Researcher: The target is a DUF5618 family protein from Bacteroidota: MKVTKENLADSSLDEAERYLANAREILQTKAGNGVPGYYADAKYVKMACNTAWNGVLVALDSKIPLPSRGNRKTVDFYKQYLTTKSRKVLNDFISAYNYLHLFSGYDGDVNRKTAQTGLELAESILDWCRRN

The starting nanobody is: EVQLVESGGGLVQPGGSLRLSCAASGRTSSIDYMAWYRQAPGKGRELVAGILSDGLTNYADSVKGRFTISRDNAKNTLYLQMNSLRPEDTAVYYCAALDLNDDINIYALGDGDYYWGQGTLVTVSS

Backbone model:
Amino acid sequence: MKVTKENLADSSLDEAERYLANAREILQTKAGNGVPGYYADAKYVKMACNTAWNGVLVALDSKIPLPSRGNRKTVDFYKQYLTTKSRKVLNDFISAYNYLHLFSGYDGDVNRKTAQTGLELAESILDWCRRN
Amino acid sequence: EVQLVESGGGLVQPGGSLRLSCAASGRTSSIDYMAWYRQAPGKGRELVAGILSDGLTNYADSVKGRFTISRDNAKNTLYLQMNSLRPEDTAVYYCAALDLNDDINIYALGDGDYYWGQGTLVTVSS
């Protein structure tokens, strides 16, 4: 079977879903239990949520045209593209960036609700990528 | 193109309170995230609290229940109310801001992507 652009996109979305599954597994088995509503170990929360964020990017990269040679993939580049497609997905992207990449991933916030909301946003973005 | 100026630091006894302010000026309408970081002598810079434009906050474990971050978007001003201060809260406190419209690499976030104030010193001592 020859690899087509459509087959590559489906493979990328399957890989993205694996990233989200891996993130959930890390949270479930390694992040531990802190006080109620919190994980215990910020190291694994960071690892899990950055894994989920990379899953979001794998999915979006399968749909969003790459920038011109020499241009960088920036947050603003993704925002500008998504602005032309869906207000909801744009808002989900910004929130997923803030929850997964910034609060949980970079700052190491161990709040379970932050990470869980971020994962739900990631799933919403992946669903959009499959339908569009 | 964003400038941040902190104020409100000083000397305070353990158990006391201080309120820090950070005035943002320049192109502030696209600032999505503001935060307070602190750096004690001989230590790395650490997050104290952050706040998104939608009001969601995060706090370092060491300050939860004692510190409250807030933001007045109309005045472009960030606040940190610090209560029940302890000697280990002694540090230079820095205001930070992140503008997602800047040239920020999608895969990586680092201190160089933020705007930083000059810092304000908080000393908690008997």
């Amino acid at each position: 079977m020859k690899v087509t652009k459509e087959n590559l996109a489906d493979s990328s979305l399957d890989e993205a879903e694996r990233y989200l599954a891996n993130a959930r597994e890390i949270l479930q088995t390694k992040a531990g239990n802190g006080v109620p509503g919190y994980y215990a170990d910020a190291k694994y929360v960071k690892m899990a949520c950055n894994t989920a964020w990379n899953g979001v990017l794998v999915a979006l990269d399968s749909k969003i045209p790459l920038p011109s040679r020499g241009n960088r993939k920036t947050v603003d580049f993704y925002k500008q593209y998504l602005t032309t497609k869906s207000r909801k997905v744009l808002n989900d992207f910004i929130s997923a960036y803030n929850y997964l990449h910034l609060f949980s991933g970079y700052d190491g916030d161990v709040n379970r609700k932050t990470a869980q909301t971020g994962l739900e946003l990631a799933e919403s973005i992946l669903d959009w990528c499959r339908r569009n | 193109e964003v400038q941040l100026v902190e104020s409100g630091g000083g000397l305070v006894q353990p158990g006391g309170s201080l309120r820090l302010s950070c005035a943002a000026s320049g192109r502030t309408s696209s600032i999505d995230y503001m935060a307070w970081y602190r750096q004690a002598p001989g230590k790395g810079r650490e997050l104290v609290a952050g706040i998104l434009s939608d009001g969601l906050t995060n706090y370092a474990d060491s300050v939860k229940g004692r510190f409250t971050i807030s933001r007045d978007n109309a005045k472009n001003t960030l606040y940190l109310q610090m209560n029940s201060l302890r000697p280990e809260d002694t540090a230079v406190y820095y205001c930070a801001a992140l503008d997602l419209n800047d040239d920020i690499n999608i895969y990586a976030l680092g201190d160089g992507d933020y705007y930083w104030g000059q810092g304000t010193l908080v000393t908690v001592s008997s």

Where do they meet?

Modeller: On a mostly helical surface. CDR1, CDR2 and framework residues gather around target Leu102, Phe103 and Asp107, while CDR3 reaches target Trp53, Val75 and Tyr106. Numbering is sequential along each chain. All structures and binding effects here are computed predictions, not laboratory measurements.

Researcher: The first round is p.Leu109Tyr, in CDR3, where leucine rests against target Tyr106. What happens?

Modeller: It ranks far lower than the start, with no reliable pose. The ring may be too bulky there.

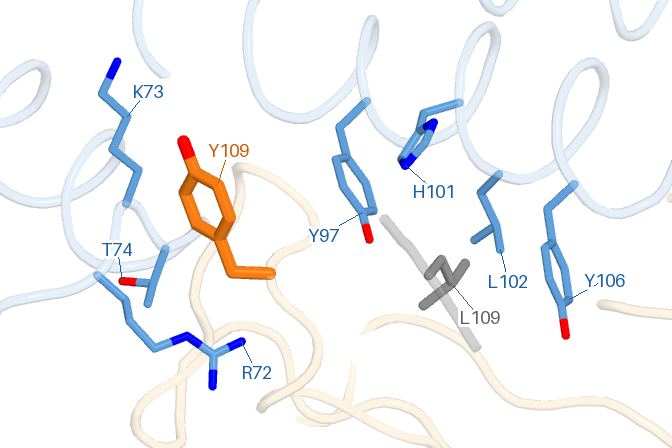
Binder p.Leu109Tyr overlaid on the earlier pose, old side chain gray and new orange, with target residues including Leu102 and Tyr106 in blue. The close-ups each come from a single predicted structure, whose polar contacts are dashed; some don't hold up in repeat predictions, and the text doesn't count them.

Researcher: And p.Gly50Tyr? This CDR2 glycine makes no consistent target contact.

Modeller: A far poorer predicted binder, which cannot be placed confidently. Lost contacts don't explain it; perhaps a large side chain lacks room.

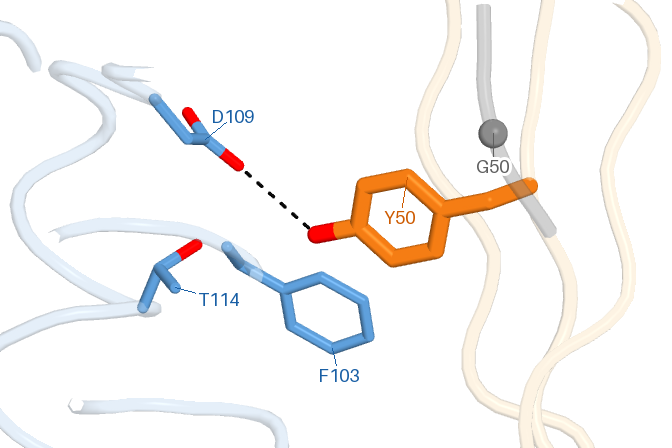
Binder p.Gly50Tyr with target Phe103, Asp109 and Thr114.

Researcher: What about p.Leu56Trp, replacing a CDR2 leucine that lies against target Tyr99 and Phe103?

Modeller: It ranks far lower, and its pose is uncertain. Leucine plausibly fits these aromatic rings in a way the larger tryptophan cannot.

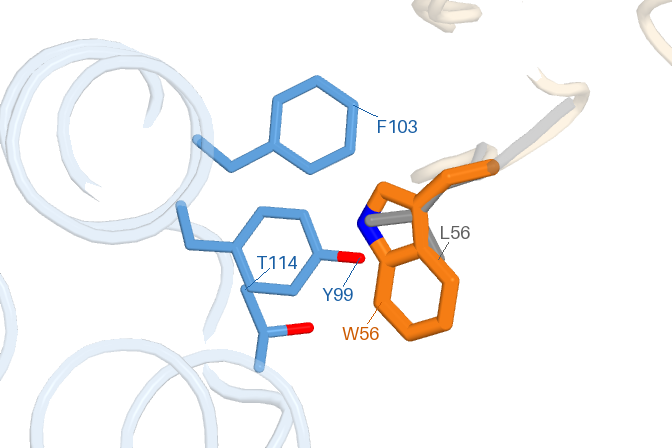
Binder p.Leu56Trp overlaid on the earlier pose, with target Tyr99 and Phe103.

Researcher: How does p.Leu109Phe fare, at the leucine touching target Tyr106?

Modeller: Far lower, without a dependable pose. Phenylalanine lacks tyrosine's hydroxyl, so their shared ring is the likelier problem.

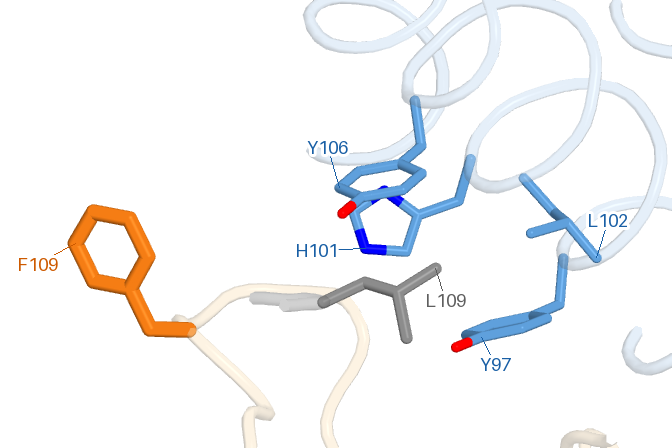
Binder p.Leu109Phe overlaid on the earlier pose, with target Leu102 and Tyr106.

Researcher: Next, p.Leu52Ile comes with p.Leu98Ile. The first leucine, in CDR2, contacts target Asn98 and Phe103; the second, in CDR3, contacts target Leu102.

Modeller: The pair ranks lower, and its contacts are unresolved. Branching nearer the backbone may disturb packing despite similar hydrophobicity, but either mutation could be responsible.

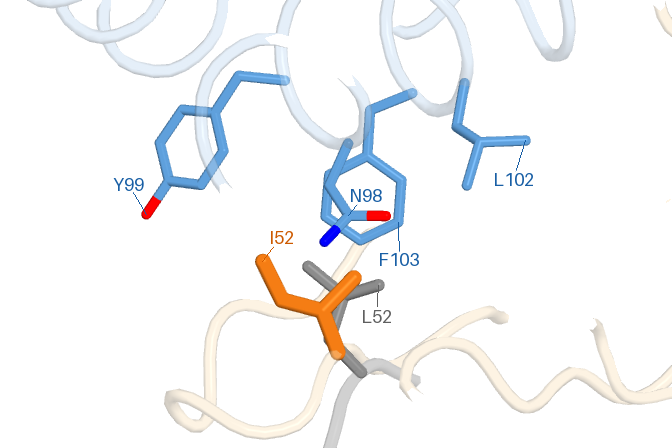
Binder p.Leu52Ile with target Asn98 and Phe103.

Researcher: What of p.Tyr33Asn with p.Asn58Tyr? CDR1's Tyr33 touches target Leu102 and Phe103 and hydrogen-bonds to target Asp107. CDR2's Asn58 meets target Phe103 and Asp109.

Modeller: That variant is a far poorer predicted binder, with no trustworthy placement. Removing one ring might leave a gap, and adding another might cause crowding; this round cannot separate them.

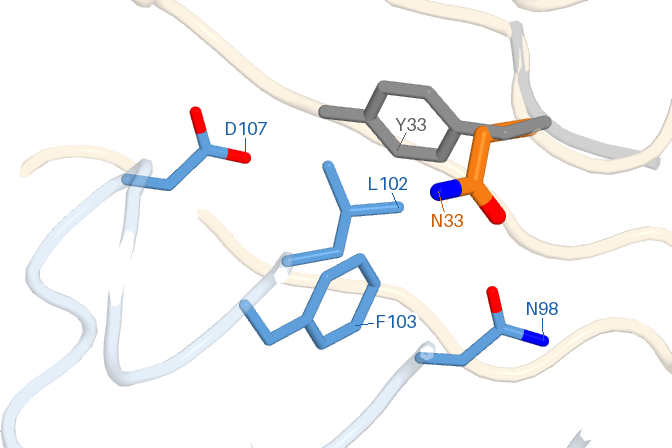
Binder p.Tyr33Asn overlaid on the earlier pose, with target Leu102, Phe103 and Asp107.

Researcher: And p.Tyr33Leu with p.Asp103Phe? That changes the same tyrosine and a CDR3 aspartate that only grazes target Arg72 and Thr74.

Modeller: It ranks far lower, its pose unsettled. Leucine cannot supply tyrosine's hydrogen bond, though a phenylalanine near polar residues could also be costly.

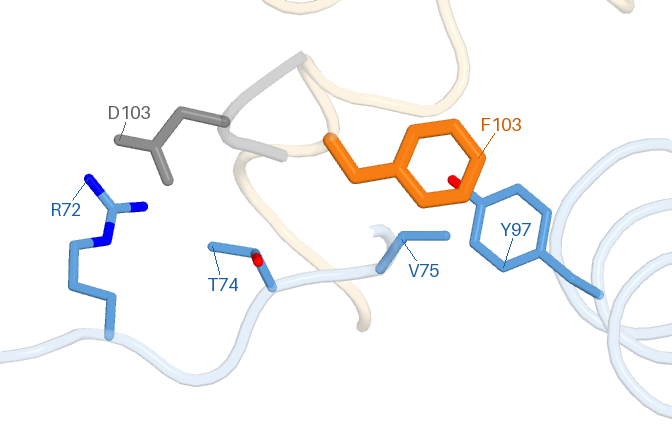
Binder p.Asp103Phe overlaid on the earlier pose, with target Arg72 and Thr74.

Researcher: What does p.Asn58Tyr do alone, at that contact with target Phe103 and Asp109?

Modeller: It ranks far lower, with no reliable pose, possibly through crowding. This mutation is enough to do harm, so the earlier pair says little about p.Tyr33Asn.

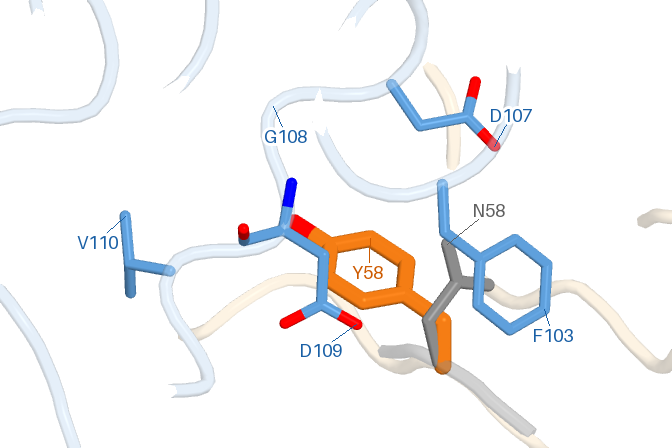
Binder p.Asn58Tyr overlaid on the earlier pose, with target Phe103 and Asp109.

Researcher: In CDR3, p.Leu100Asn replaces a leucine nestled against target Val75 and Tyr97. The result?

Modeller: A far poorer predicted binder, so the start remains the current lead. The new contacts are uncertain, but a polar amide probably suits this hydrophobic patch badly.

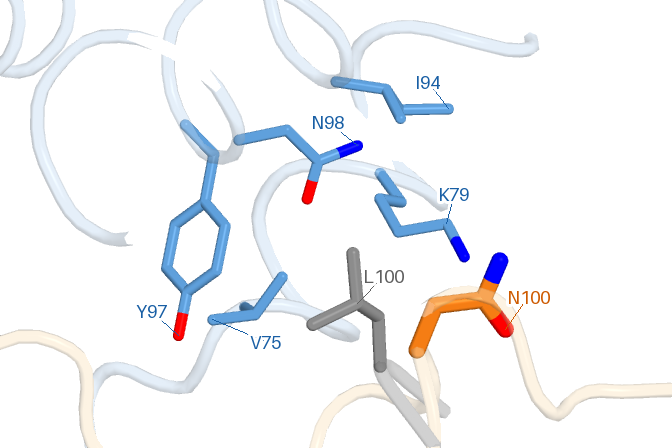
Binder p.Leu100Asn overlaid on the earlier pose, with target Val75 and Tyr97.

Researcher: In CDR1, p.Asp32Asn replaces an aspartate that hydrogen-bonds to target Asn98. The result?

Modeller: It ranks higher and becomes the current lead. Asparagine bonds to the same partner, so the contacts don't explain the gain. A neutral group may be easier to accommodate than a charge.

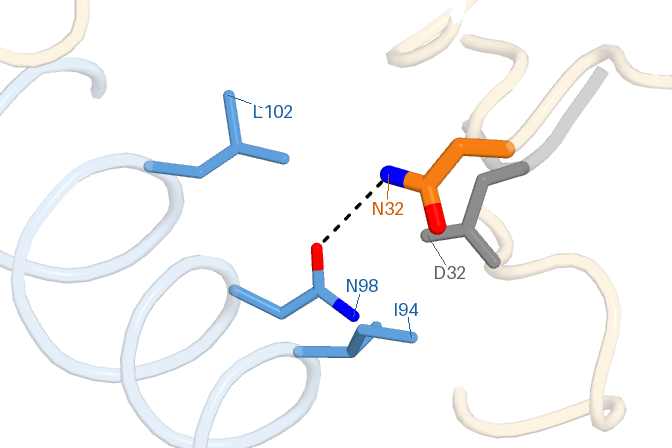
Binder p.Asp32Asn with target Ile94, Asn98 and Leu102.

Researcher: Then p.Asn58Val? In the current lead, this asparagine touches target Phe103 and Asp109 and hydrogen-bonds to the latter.

Modeller: It ranks far lower. Valine keeps target Phe103 but loses target Asp109, while binder Asp61 gains a contact with target Tyr38. Taken with the tyrosine variant, this suggests the position needs a compact polar side chain.

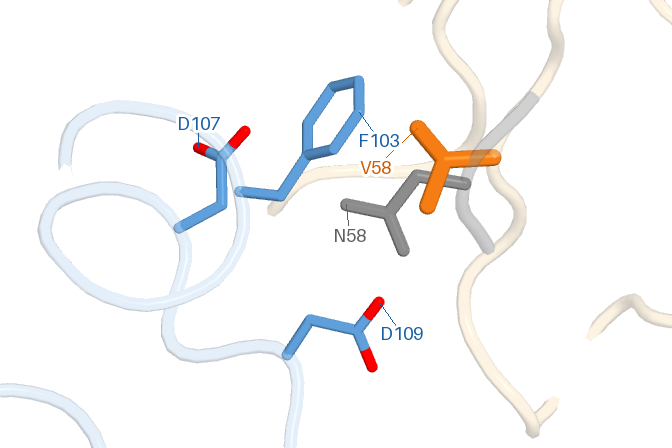
Binder p.Asn58Val with target Phe103, Asp107 and Asp109.

Researcher: How about p.Tyr33Gly, at the tyrosine contacting target Leu102, Phe103 and Asp107?

Modeller: A far poorer predicted binder than the current lead, with no clear placement. Here the position changes alone, and losing both ring packing and the hydroxyl's bond is the likely cost.

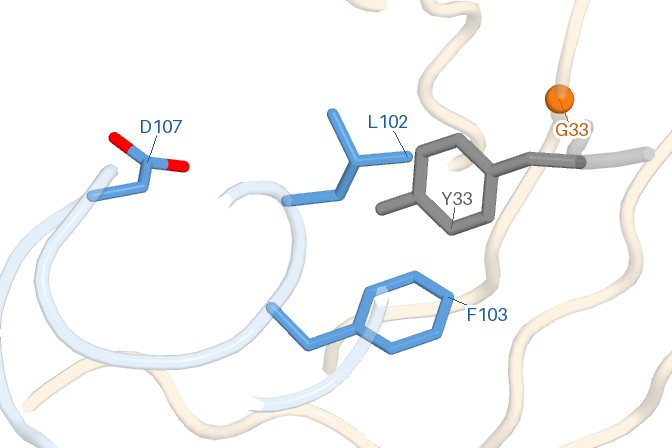
Binder p.Tyr33Gly with target Leu102, Phe103 and Asp107.

Researcher: Next are p.Asp103Ser and p.Leu109Pro together. The aspartate just brushes target Thr74, and the leucine now lies against target Leu102 and Tyr106.

Modeller: They rank far lower, leaving the pose in doubt. Proline may distort CDR3, and other replacements of this leucine also fare badly, but serine's share is unknown.

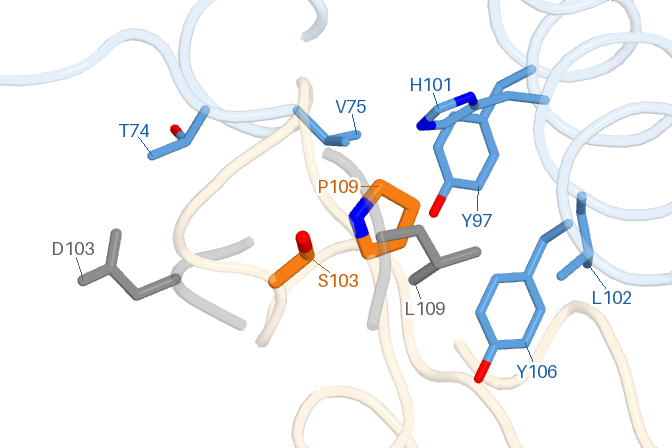
Binder p.Leu109Pro and p.Asp103Ser with target Thr74, Leu102 and Tyr106.

Researcher: And p.Tyr114Phe, where a CDR3 tyrosine leans on target Tyr106?

Modeller: This is a better predicted binder, and the mutation joins p.Asp32Asn in the current lead. Phenylalanine keeps the contact, and binder framework Tyr37 now meets target Tyr106 too. The ring seems sufficient, and dropping the hydroxyl may let its neighbours settle closer.

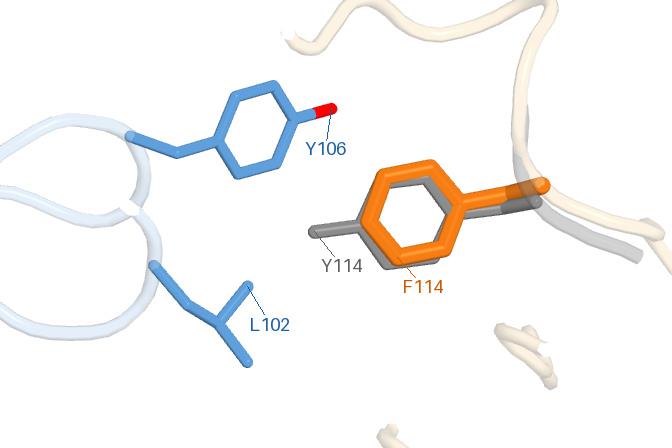
Binder p.Tyr114Phe with target Leu102 and Tyr106.

Researcher: What about p.Ile106Val with p.Tyr107Gln, both in CDR3? The isoleucine contacts target Trp53, Leu57, Lys73, Thr74, Val75, Tyr78 and Phe93, and its backbone hydrogen-bonds to target Trp53 and Lys73. The tyrosine touches target Leu57 and Lys73 and hydrogen-bonds to target Asp61 and Lys73.

Modeller: The pair ranks higher, and both are kept. Valine preserves the backbone bonds but no longer packs against target Trp53 or Phe93. Glutamine stays against target Leu57, trading the old bonds for one to target Asn54 and a backbone bond to target His101. Smaller side chains may seat the loop better, though neither mutation can be credited alone.

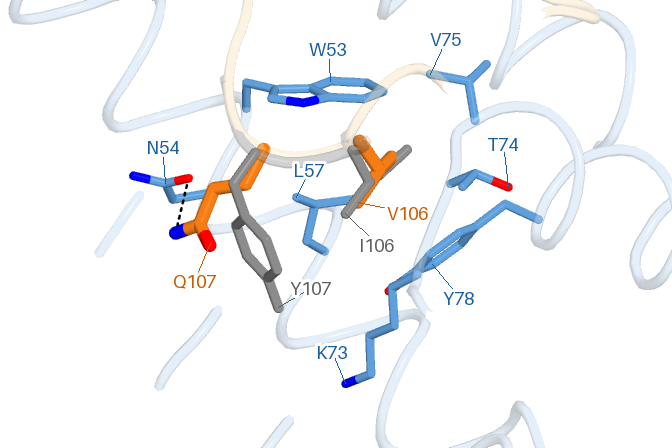
Binder p.Ile106Val and p.Tyr107Gln with target Trp53, Asn54, Leu57 and Lys73.

Researcher: Which design ranks highest overall?

Modeller: The one carrying p.Asp32Asn, p.Tyr114Phe, p.Ile106Val and p.Tyr107Gln. It is a far better predicted binder than the start, with a confidently modelled interface: EVQLVESGGGLVQPGGSLRLSCAASGRTSSINYMAWYRQAPGKGRELVAGILSDGLTNYADSVKGRFTISRDNAKNTLYLQMNSLRPEDTAVYYCAALDLNDDINVQALGDGDFYWGQGTLVTVSS

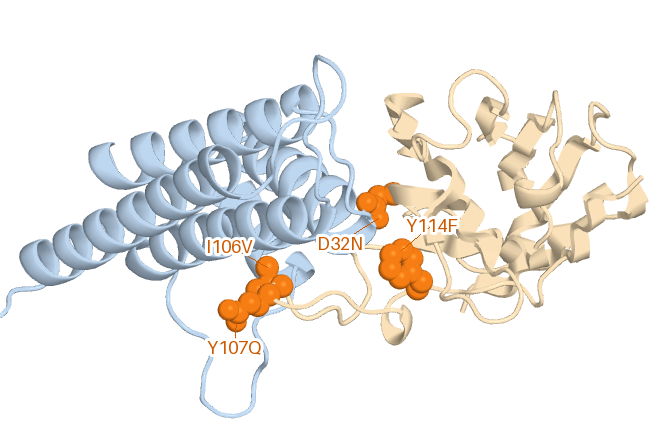
The final complex, target pale blue and binder pale orange, with side chains that differ from the start as orange spheres.

Researcher: So what does this target want from a binder?

Modeller: The predictions favor closely fitted hydrophobic contacts: binder Tyr33 and leucines 52, 56 and 98 around target Leu102 and Phe103, binder Leu100 against target Val75 and Tyr97, and binder Leu109 and Phe114 against target Tyr106. Binder Tyr33 and Tyr37 also hydrogen-bond to target Asp107.

They favor neutral asparagines at binder positions 32 and 58, and the binder's Val106 and Gln107 together, with the CDR3 backbone bonded to that of target Lys73 and Val75. In the binder, they argue against aromatic bulk at positions 50, 56, 58 and 109, valine at 58, a polar amide at 100, and stripping away the side chain at 33.